A tryptophan on a strand, flanked by isoleucines and loop glycines, marks this largely nonpolar site on a chorismate-binding protein from Bacteroidales. The binder is a nanobody that meets the site with its three variable loops, CDR1, CDR2 and CDR3. All structures and outcomes here are a model's predictions, plausible but not verified by experiment.

Target sequence: MCQFVDAIQYSNGEFKRIAYHQKRAEAAVKEYYPLSNVFSIMDYLRQLELPTTGIYKLRICYTDTIQSYECIPYKKREIKELHLVETHIKSRKYKLADRSDYTIANNFDLNNSDILFVRDGLLTDTSYANIALLKNGIWYTPRTPLIFGVNRASLLDQGIIVEKDILEKNIPHYEKIAIFNAMIEFGELILSINAIHR

Starting binder: QVQLVESGGGLVQPGGSLRLSCAASGSNGVFNMMGWYRQAPGEQRESVASMYGDIFTDYADSVKGRFTISRDNAKNTVALQMNSLKPEDTAVYYCHAILIRRGEAYEYWGQGTQVTVSS

The two are predicted to dock like this:
């Protein structure tokens, strides 16, 4: 079936960050299907009959070809707290369709809270998003997240966030945490550092 | 070589307005962040408003709805429109800018401009 998934923000007829999504898909195809030509995400999406207004999560599922899509109305999720959980999940450049590594998140009420994963004493990701922590006007993002997210790559290129190893024990030295992914723009979901618990 | 120069401070009645401006010179490019901090006598310097590129603007809770930050990248300026001023807004206001080059962050501060809100 599908091996990889990608969630693309489709807002009022516009696909966000397509070049970043394309680059990630190219890397996945080159690594896992080195004899295959890479598909064009934009060419596939242009064939689709999609709503002309509103905000949608456009989820594609692929191997060396795009296998399927879903166009889901986006509903903003409110998170008030994050819970630190140890993980051994290895960093990935691509999102896997198999989310079995994230089943620990099922032990939490994900409507009002999420997990913040810690690996080898360092902060990484929430269950569905990258993060950045604020200190003295600078937003620091973990150098080795669990997923090298498309919005994270874009924000790094724009100089909005800066890479740093963030030790769990140093969390109290920061002021705020931003949570972001392809669907959550930087600044939409920001919590006080005090929202992070064991 | 980067210099930040604030202007527009002064004395104003409660409920009044002021517009602060900050001009940056000596930069080889557009700042990744431009913003304003303030410091009242006997207190620590605190963030007032910050613009990160053209995608995110952050305000202190105490000024939301009253203060508006804006910037002009062509002129390397940032402005702070302060409306509905309160005595609690009395402070020295500092222009702050961050330049990121090859993953390194460089911070710059202005000299400060006094804002006094007094009846």
């Amino acid at each position: 079936m599908c091996q990889f998934v990608d969630a693309i923000q489709y807002s009022n007829g516009e696909f966000k960050r397509i070049a970043y999504h394309q680059k990630r898909a190219e890397a996945a195809v080159k690594e896992y299907y080195p004899l295959s030509n890479v598909f064009s995400i934009m060419d596939y999406l242009r064939q689709l009959e999609l709503p002309t207004t509103g905000i949608y999560k456009l989820r594609i599922c692929y191997t060396d070809t795009i296998q399927s899509y879903e166009c889901i109305p986006y509903k903003k999720r409110e998170i008030k707290e994050l819970h630190l959980v140890e993980t051994h999940i290895k960093s990935r450049k691509y999102k896997l369709a198999d989310r079995s590594d994230y089943t620990i998140a099922n032990n939490f009420d994900l409507n009002n809270s999420d997990i913040l994963f810690v690996r080898d004493g360092l902060l990484t990701d929430t269950s569905y998003a990258n993060i950045a922590l604020l200190k003295n006007g600078i937003w620091y993002t973990p150098r080795t997240p669990l997923i090298f997210g498309v919005n994270r790559a874009s924000l790094l290129d724009q100089g909005i966030i800066v890479e740093k190893d963030i030790l769990e024990k140093n969390i109290p030295h920061y002021e705020k945490i931003a949570i972001f992914n392809a669907m959550i723009e930087f600044g939409e979901l920001i919590l006080s550092i005090n929202a992070i618990h064991r | 070589q980067v210099q930040l120069v604030e202007s527009g401070g002064g004395l104003v009645q409660p409920g009044g307005s002021l517009r602060l401006s900050c001009a940056a010179s000596g930069s080889n490019g557009v700042f990744n962040m431009m913003g304003w901090y303030r410091q009242a006598p006997g207190e620590q310097r605190e963030s007032v408003a910050s613009m990160y590129g053209d995608i995110f603007t952050d305000y202190a809770d105490s000024v939301k709805g009253r203060f508006t930050i804006s910037r002009d990248n062509a002129k390397n300026t940032v402005a702070l429109q302060m409306n509905s001023l309160k005595p609690e807004d009395t402070a020295v206001y500092y222009c702050h800018a961050i330049l990121i080059r090859r993953g390194e962050a460089y911070e710059y501060w202005g000299q400060g401009t006094q804002v006094t809100v007094s009846s």

Numbering runs sequentially along each chain and follows no antibody scheme. Every change is made in the binder, and each variant is built on and compared with the reference, the best design up to that point.

## Variant 1: positions 33, 98 and 105

This variant has tyrosine in place of Met33 (CDR1), and in CDR3 valine in place of Ile98 and proline in place of Ala105. On the target, Met33 grazes Gly137, Ile98 covers Gly137 and Ile138, and Ala105 rests on Ile138. With these changes, the binder may well bind less avidly, according to the model.

Tyr33 now lies against Gly137, while Val98 and Pro105 touch only Ile138. The binder's His96 gains the target's Asn136, but its Tyr52 loses a hydrogen bond to the Gly137 backbone. That loss may matter, though no single change can be blamed.

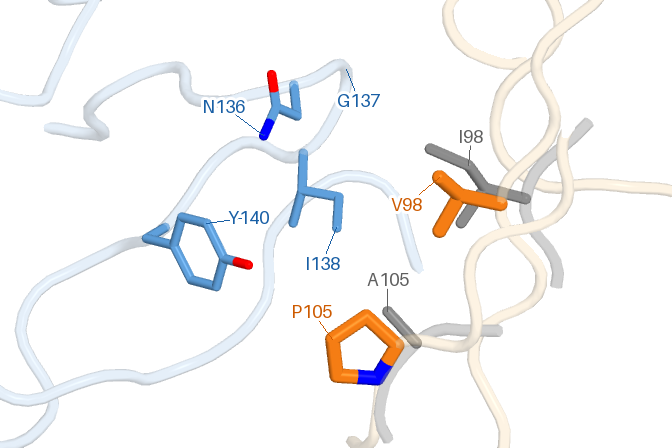
Valine in place of Ile98 and proline in place of Ala105 near target Gly137 and Ile138, with old side chains gray, new ones orange and target residues blue. Dashes in these pictures mark polar contacts in a single prediction; the description keeps to bonds found in a majority of the models.

## Variant 2: positions 52, 56 and 100

The changes are arginine in place of Tyr52 and tyrosine in place of Phe56, both in CDR2, and leucine in place of Ile100 in CDR3. Tyr52 hydrogen-bonds to the target's Gly137 backbone and lies against Gly137, Trp139 and Ile160. Phe56 contacts target Trp139, Phe186, Gly187 and Ile190, and Ile100 meets Gly159 and Val162. For this binder, predicted association is strongly disfavored relative to the reference.

No reliable bound arrangement emerges. The charge introduced at 52 is a plausible cause, but it is not isolated here.

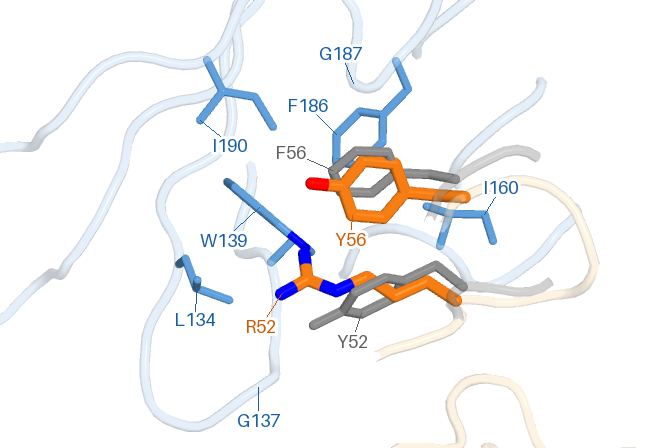
Arginine in place of Tyr52 and tyrosine in place of Phe56, laid onto the earlier pose near target Gly137, Trp139 and Phe186.

## Variant 3: positions 52, 55 and 103

Here the binder has glutamine in place of Tyr52, valine in place of Ile55 (CDR2) and tyrosine in place of Gly103 (CDR3). Tyr52 spans the target's Gly137, Trp139 and Ile160, Ile55 leans on Ile160, and Gly103 just brushes Val162. Were the binder to take on all three, the expected result would be a large loss of binding.

The model cannot place it with confidence. Glutamine lacks tyrosine's broad ring, although the added bulk at 103 could also contribute.

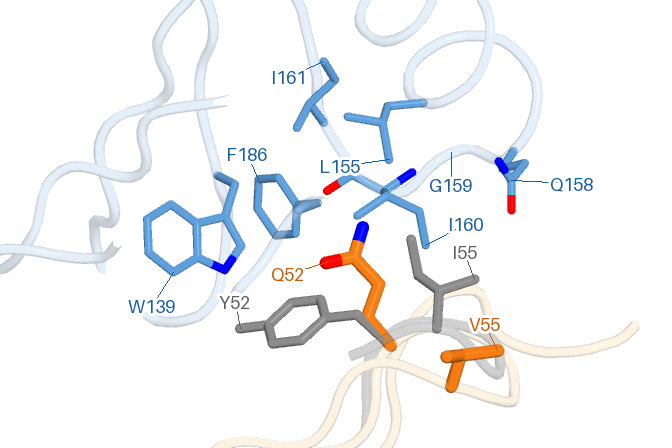
Glutamine in place of Tyr52 and valine in place of Ile55, laid onto the earlier pose near target Trp139 and Ile160.

## Variant 4: positions 32, 52 and 56

This variant carries leucine in place of Asn32 (CDR1), phenylalanine in place of Tyr52 and tryptophan in place of Phe56. Asn32 touches the target's Gly159, Tyr52 bonds to Gly137, and Phe56 sits among Trp139, Phe186, Gly187 and Ile190. With these changes, the binder is predicted to bind far less avidly.

Its position on the target is again uncertain. Phenylalanine keeps the ring but lacks the hydrogen-bonding hydroxyl, a possible explanation that the other two changes confound.

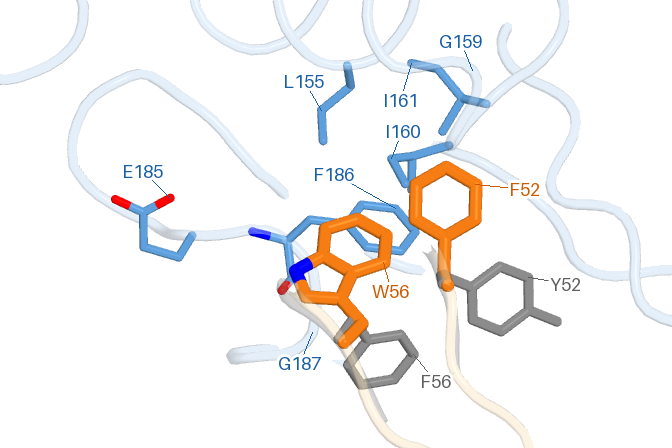
Tryptophan in place of Phe56 and phenylalanine in place of Tyr52, laid onto the earlier pose near target Ile160, Phe186 and Gly187.

## Variant 5: position 55

The single change is alanine in place of Ile55, which contacts the target's Ile160. For the binder carrying it, computed association is disfavored relative to the reference.

Ala55 still reaches Ile160, but a lone methyl group probably buries too little of that nonpolar surface.

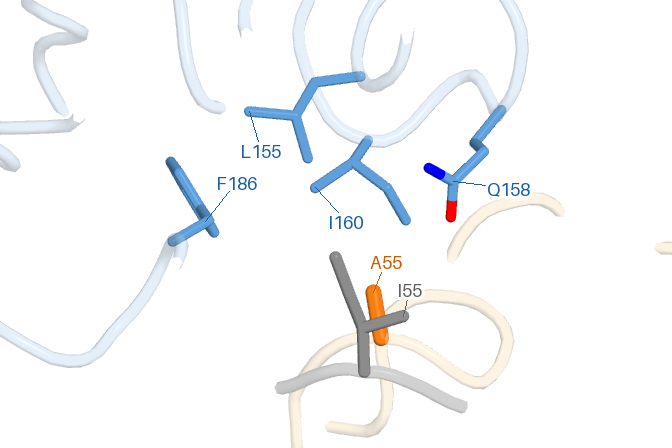
Alanine in place of Ile55, near target Ile160 and Phe186.

## Variant 6: position 52

Arginine in place of Tyr52 now appears alone, at the residue that bonds to the target's Gly137 and covers Trp139 and Ile160. Were the binder to take it on, the modelled result would be a severe loss of binding.

No dependable pose remains, so this change suffices to explain variant 2. A flexible, charged chain is presumably a poor substitute for a ring that both fills a nonpolar space and bonds to backbone.

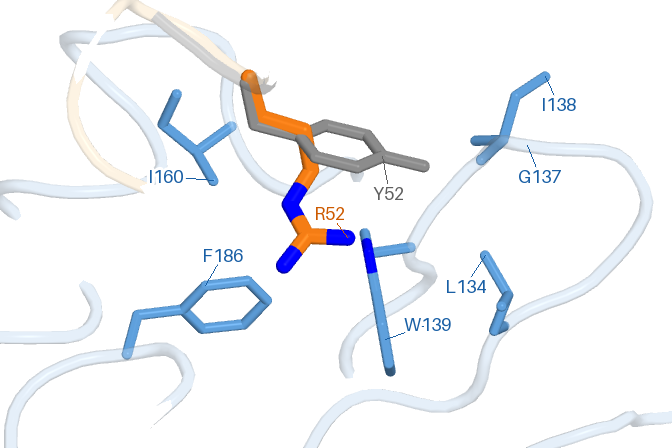
Arginine in place of Tyr52, laid onto the earlier pose near target Gly137, Trp139 and Ile160.

## Variant 7: position 53

This variant has valine in place of Gly53, a CDR2 residue that scarcely meets the target's Ile160. With valine, the binder may well bind less avidly, the prediction indicates.

Val53 sits against Ile160, and the binder's Tyr52 gains a hydrogen bond to target Trp139. These added contacts do not explain the decline; the loop may need a backbone shape that glycine adopts more easily.

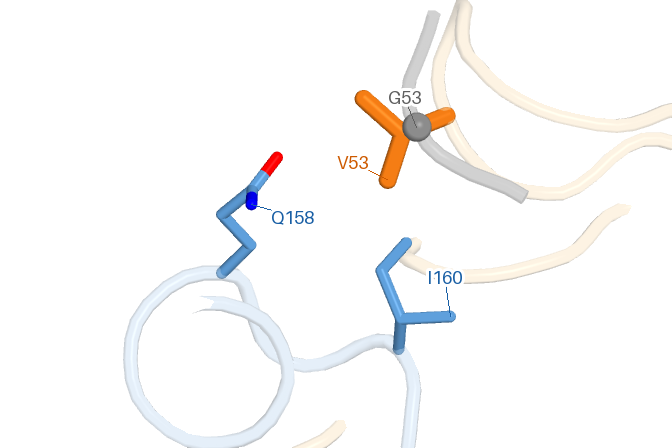
Valine in place of Gly53, near target Gln158 and Ile160.

## Variant 8: position 98

The change is glutamate in place of Ile98, which covers the target's Gly137 and Ile138. For this binder, predicted association is heavily disfavored relative to the reference.

The model finds no convincing complex. Burying a carboxylate against a glycine and an isoleucine would likely cost it its water without supplying a countercharge.

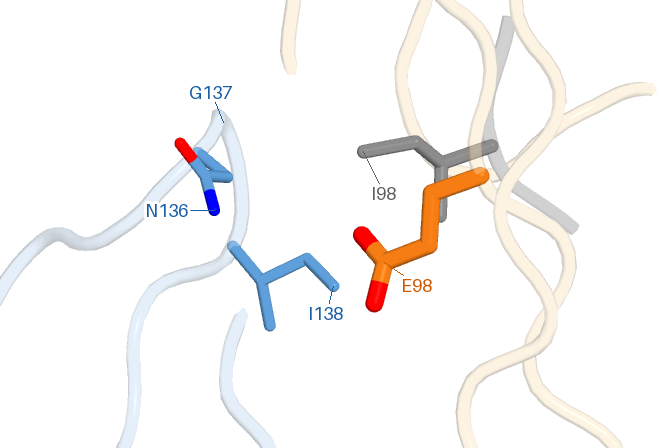
Glutamate in place of Ile98, near target Asn136, Gly137 and Ile138.

## Variant 9: position 100

The binder receives threonine in place of Ile100, which touches the target's Gly159 and Val162. Were it to take on this change, the expected result would be an improvement in binding.

Thr100 gives up Val162, stays against Gly159 and hydrogen-bonds to that glycine's backbone. The bond may help, as may the smaller branched side chain. This variant becomes the reference.

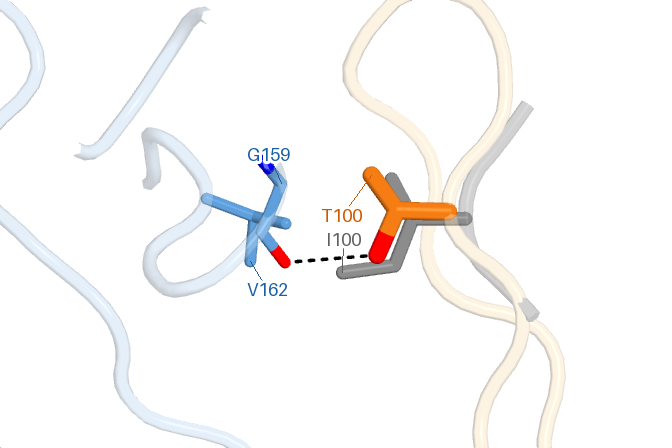
Threonine in place of Ile100, near target Gly159 and Val162.

## Variant 10: position 32

This variant has isoleucine in place of Asn32, which in the current reference touches the target's Gly159 and hydrogen-bonds to the Gln158 backbone. With isoleucine, the binder is expected to bind less avidly.

Ile32 loses both interactions and contacts target Ile160 instead. A bulky nonpolar group probably fits poorly against this stretch of exposed backbone, and Asn32 stays.

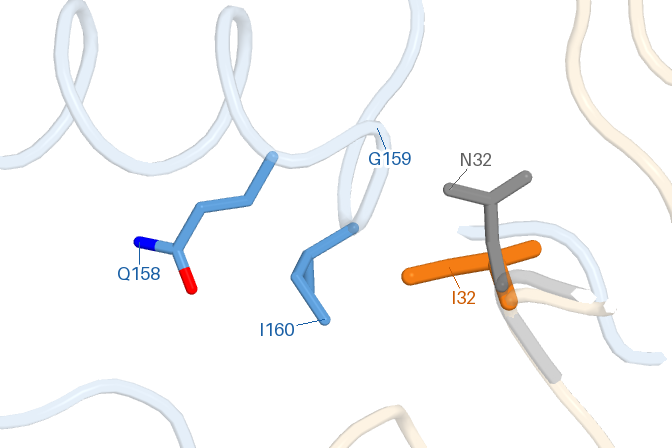
Isoleucine in place of Asn32, near target Gln158, Gly159 and Ile160.

## Variant 11: position 56

The change is methionine in place of Phe56, whose ring now rests on the target's Phe186, Gly187 and Ile190. For the binder carrying methionine, modelled association is on par with the reference.

Met56 keeps Phe186 and trades the other two for Trp139. The patch seems to accept a large nonpolar side chain without a ring. The reference retains Phe56.

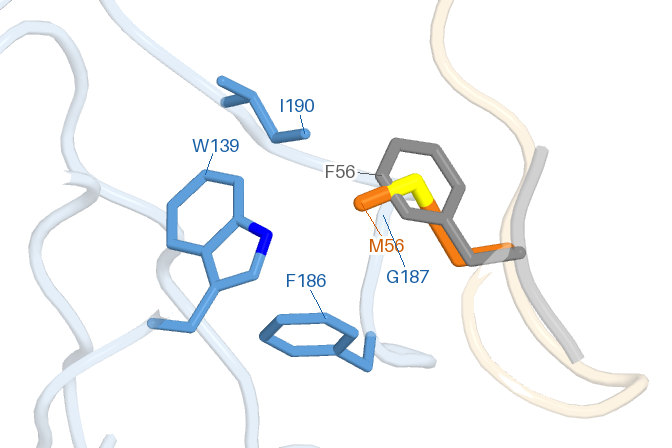
Methionine in place of Phe56, near target Trp139, Phe186, Gly187 and Ile190.

## Variant 12: position 105

Proline in place of Ala105, which contacts the target's Ile138, is now tested alone. Were the binder to take it on, the predicted result would be better binding.

Pro105 keeps Ile138 and adds Val162. Its ring probably supplies more nonpolar surface and may also stiffen CDR3. The decline in variant 1 therefore likely reflects the accompanying changes or the different background. The new reference carries Thr100 and Pro105.

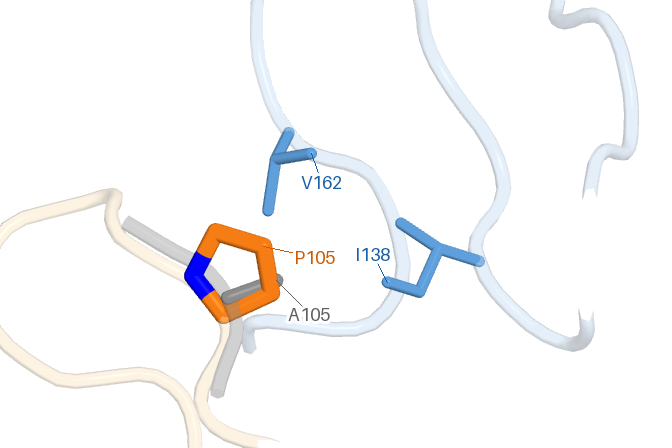
Proline in place of Ala105, near target Ile138 and Val162.

## Variant 13: position 55

This variant has valine in place of Ile55, which at this stage touches the target's Ile160 and Phe186. With valine, the binder may well bind much as before, by the model's estimate.

Val55 contacts only Phe186. It apparently preserves enough nonpolar bulk where alanine does not, though the two are tested on different references. Ile55 is kept.

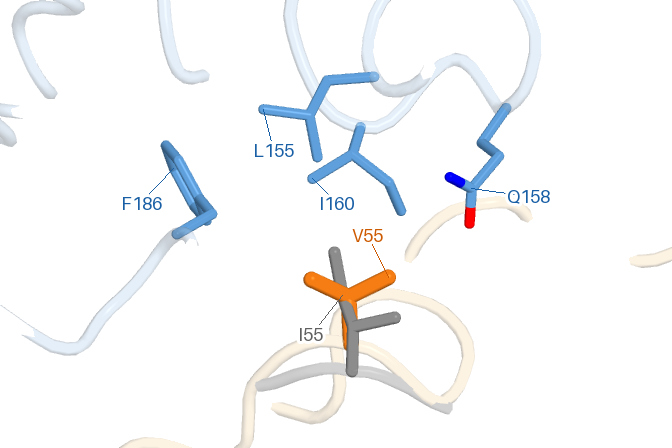
Valine in place of Ile55, near target Ile160 and Phe186.

## Variant 14: position 56

The change is tyrosine in place of Phe56, over the target's Phe186, Gly187 and Ile190. For this binder, computed association roughly matches the reference.

Tyr56 has the same partners, and its hydroxyl finds no hydrogen bond on the target. Nonpolar coverage again seems to be what counts, and Phe56 remains.

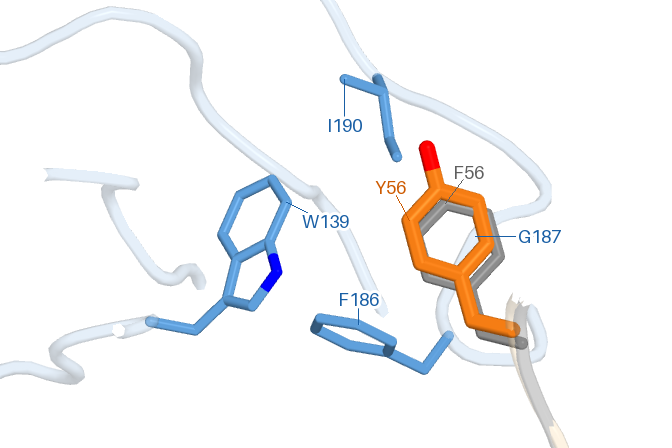
Tyrosine in place of Phe56, near target Phe186, Gly187 and Ile190.

## Variant 15: position 107

Here the binder has histidine in place of Glu107, a CDR3 residue lying against the target's Ile138. Were it to take on histidine, the expected result would be essentially no change in binding.

His107 also lies against Ile138, which suggests that this contact does not need a negative charge. The change is not carried forward.

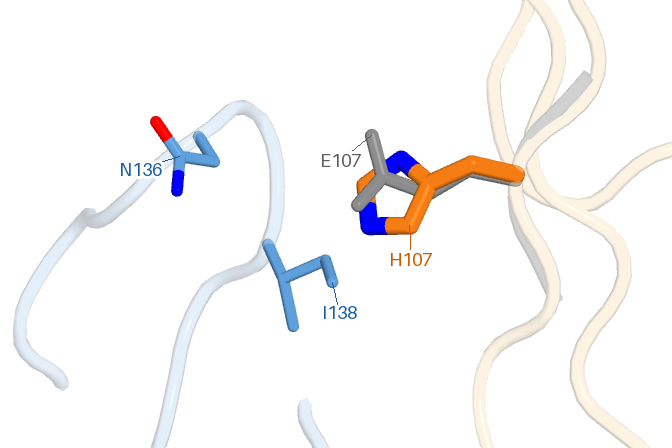
Histidine in place of Glu107, near target Asn136 and Ile138.

## Variant 16: position 32

This variant carries serine in place of Asn32, which bonds to the target's Gln158 backbone and touches Gly159. With serine, the binder is predicted to bind about as well as before.

Ser32 stays against Gly159 and bonds to that residue's backbone instead. A compact side chain appears to fit here in more than one way. The reference keeps Asn32.

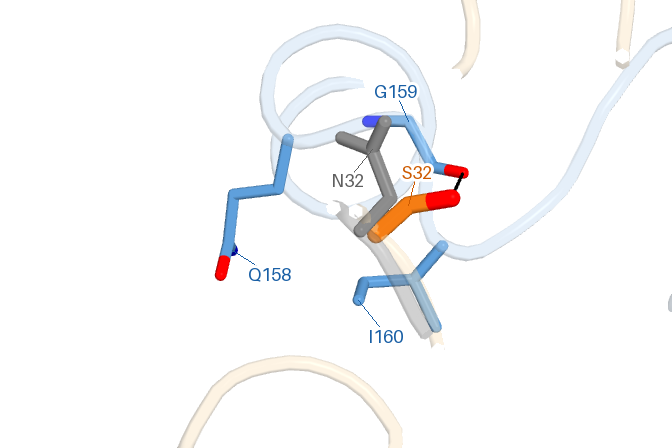
Serine in place of Asn32, near target Gln158 and Gly159.

## Variant 17: positions 100, 101 and 107

CDR3 receives valine in place of Thr100, leucine in place of Arg101 and glutamine in place of Glu107. Thr100 touches and bonds to the target's Gly159, Arg101 has no lasting target contact, and Glu107 meets Ile138. For this binder, predicted association is favored over the reference.

Val100 forgoes the hydrogen bond but contacts both Gly159 and Val162. Leu101 remains off the interface, and Gln107 keeps Ile138. Size may thus matter more than polarity at 100, although the gain cannot be assigned to any one change. All three pass into the new reference.

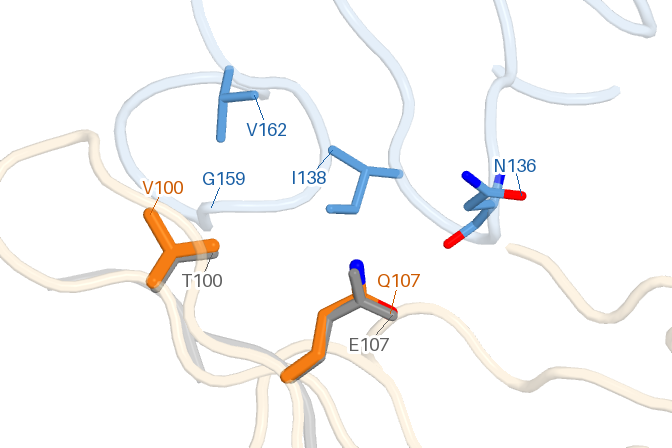
Valine in place of Thr100 and glutamine in place of Glu107, near target Ile138, Gly159 and Val162.

## Variant 18: position 32

The change is glycine in place of Asn32, which still touches the target's Gly159 and bonds to the Gln158 backbone. Were the binder to take it on, the modelled result would be no appreciable change in binding.

Gly32 only skims target Gln158, Gly159 and Ile160. The hydrogen bond thus seems dispensable, pointing to bulk as isoleucine's drawback in variant 10. Asn32 is retained.

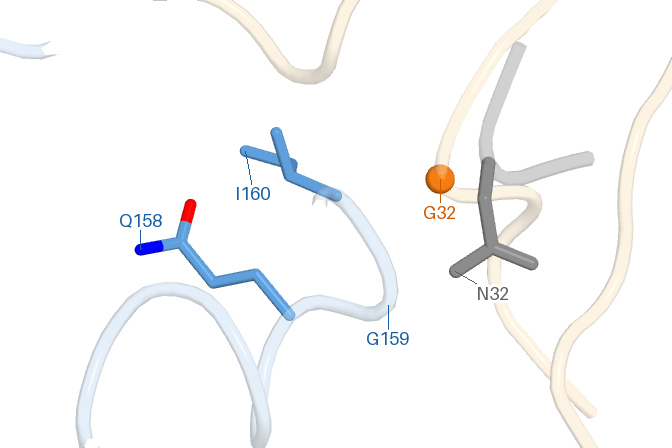
Glycine in place of Asn32, near target Gln158, Gly159 and Ile160.

## The resulting design

The best design overall is variant 17, which differs from the start only in CDR3, with Val100, Leu101, Pro105 and Gln107. It is predicted to bind far better than the starting nanobody, and its interface is modelled with confidence.

Final binder: QVQLVESGGGLVQPGGSLRLSCAASGSNGVFNMMGWYRQAPGEQRESVASMYGDIFTDYADSVKGRFTISRDNAKNTVALQMNSLKPEDTAVYYCHAILVLRGEPYQYWGQGTQVTVSS

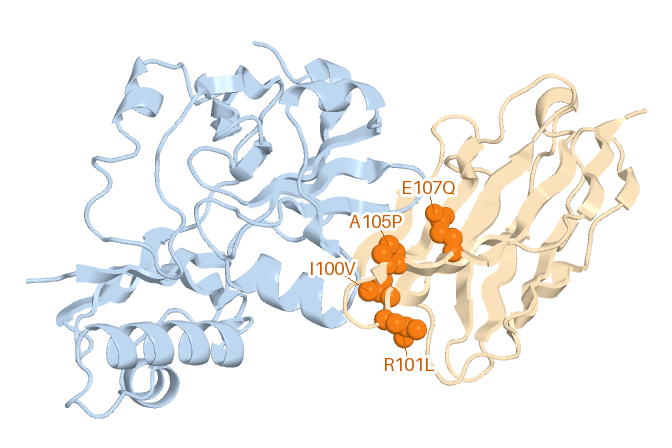
The whole final complex, with the target pale blue, the binder pale orange and the side chains that differ from the start as orange spheres.

## What the target asks of a binder

In CDR2, the predictions favor tyrosine at 52, bonded to the target's Gly137 backbone and covering Trp139 and Ile160. Every variant lacking it loses its pose, although only arginine is tested alone. Glycine is preferred to valine at 53, isoleucine or valine suits 55, and phenylalanine, tyrosine or methionine serves at 56 against target Phe186. The binder's Asp58 forms a salt bridge with target Lys176 in both the starting and final designs, but its contribution is untested.

In CDR3, they favor nonpolar coverage of the target's Ile138 and Val162, with isoleucine at 98 and proline at 105. Position 100 does well with a small branched residue, threonine or valine, beside target Gly159, while 107 appears tolerant. In CDR1, position 32 accepts asparagine, serine or glycine.

The predictions argue against arginine at 52, glutamate at 98, a large nonpolar side chain at 32, and shortening 55 to alanine.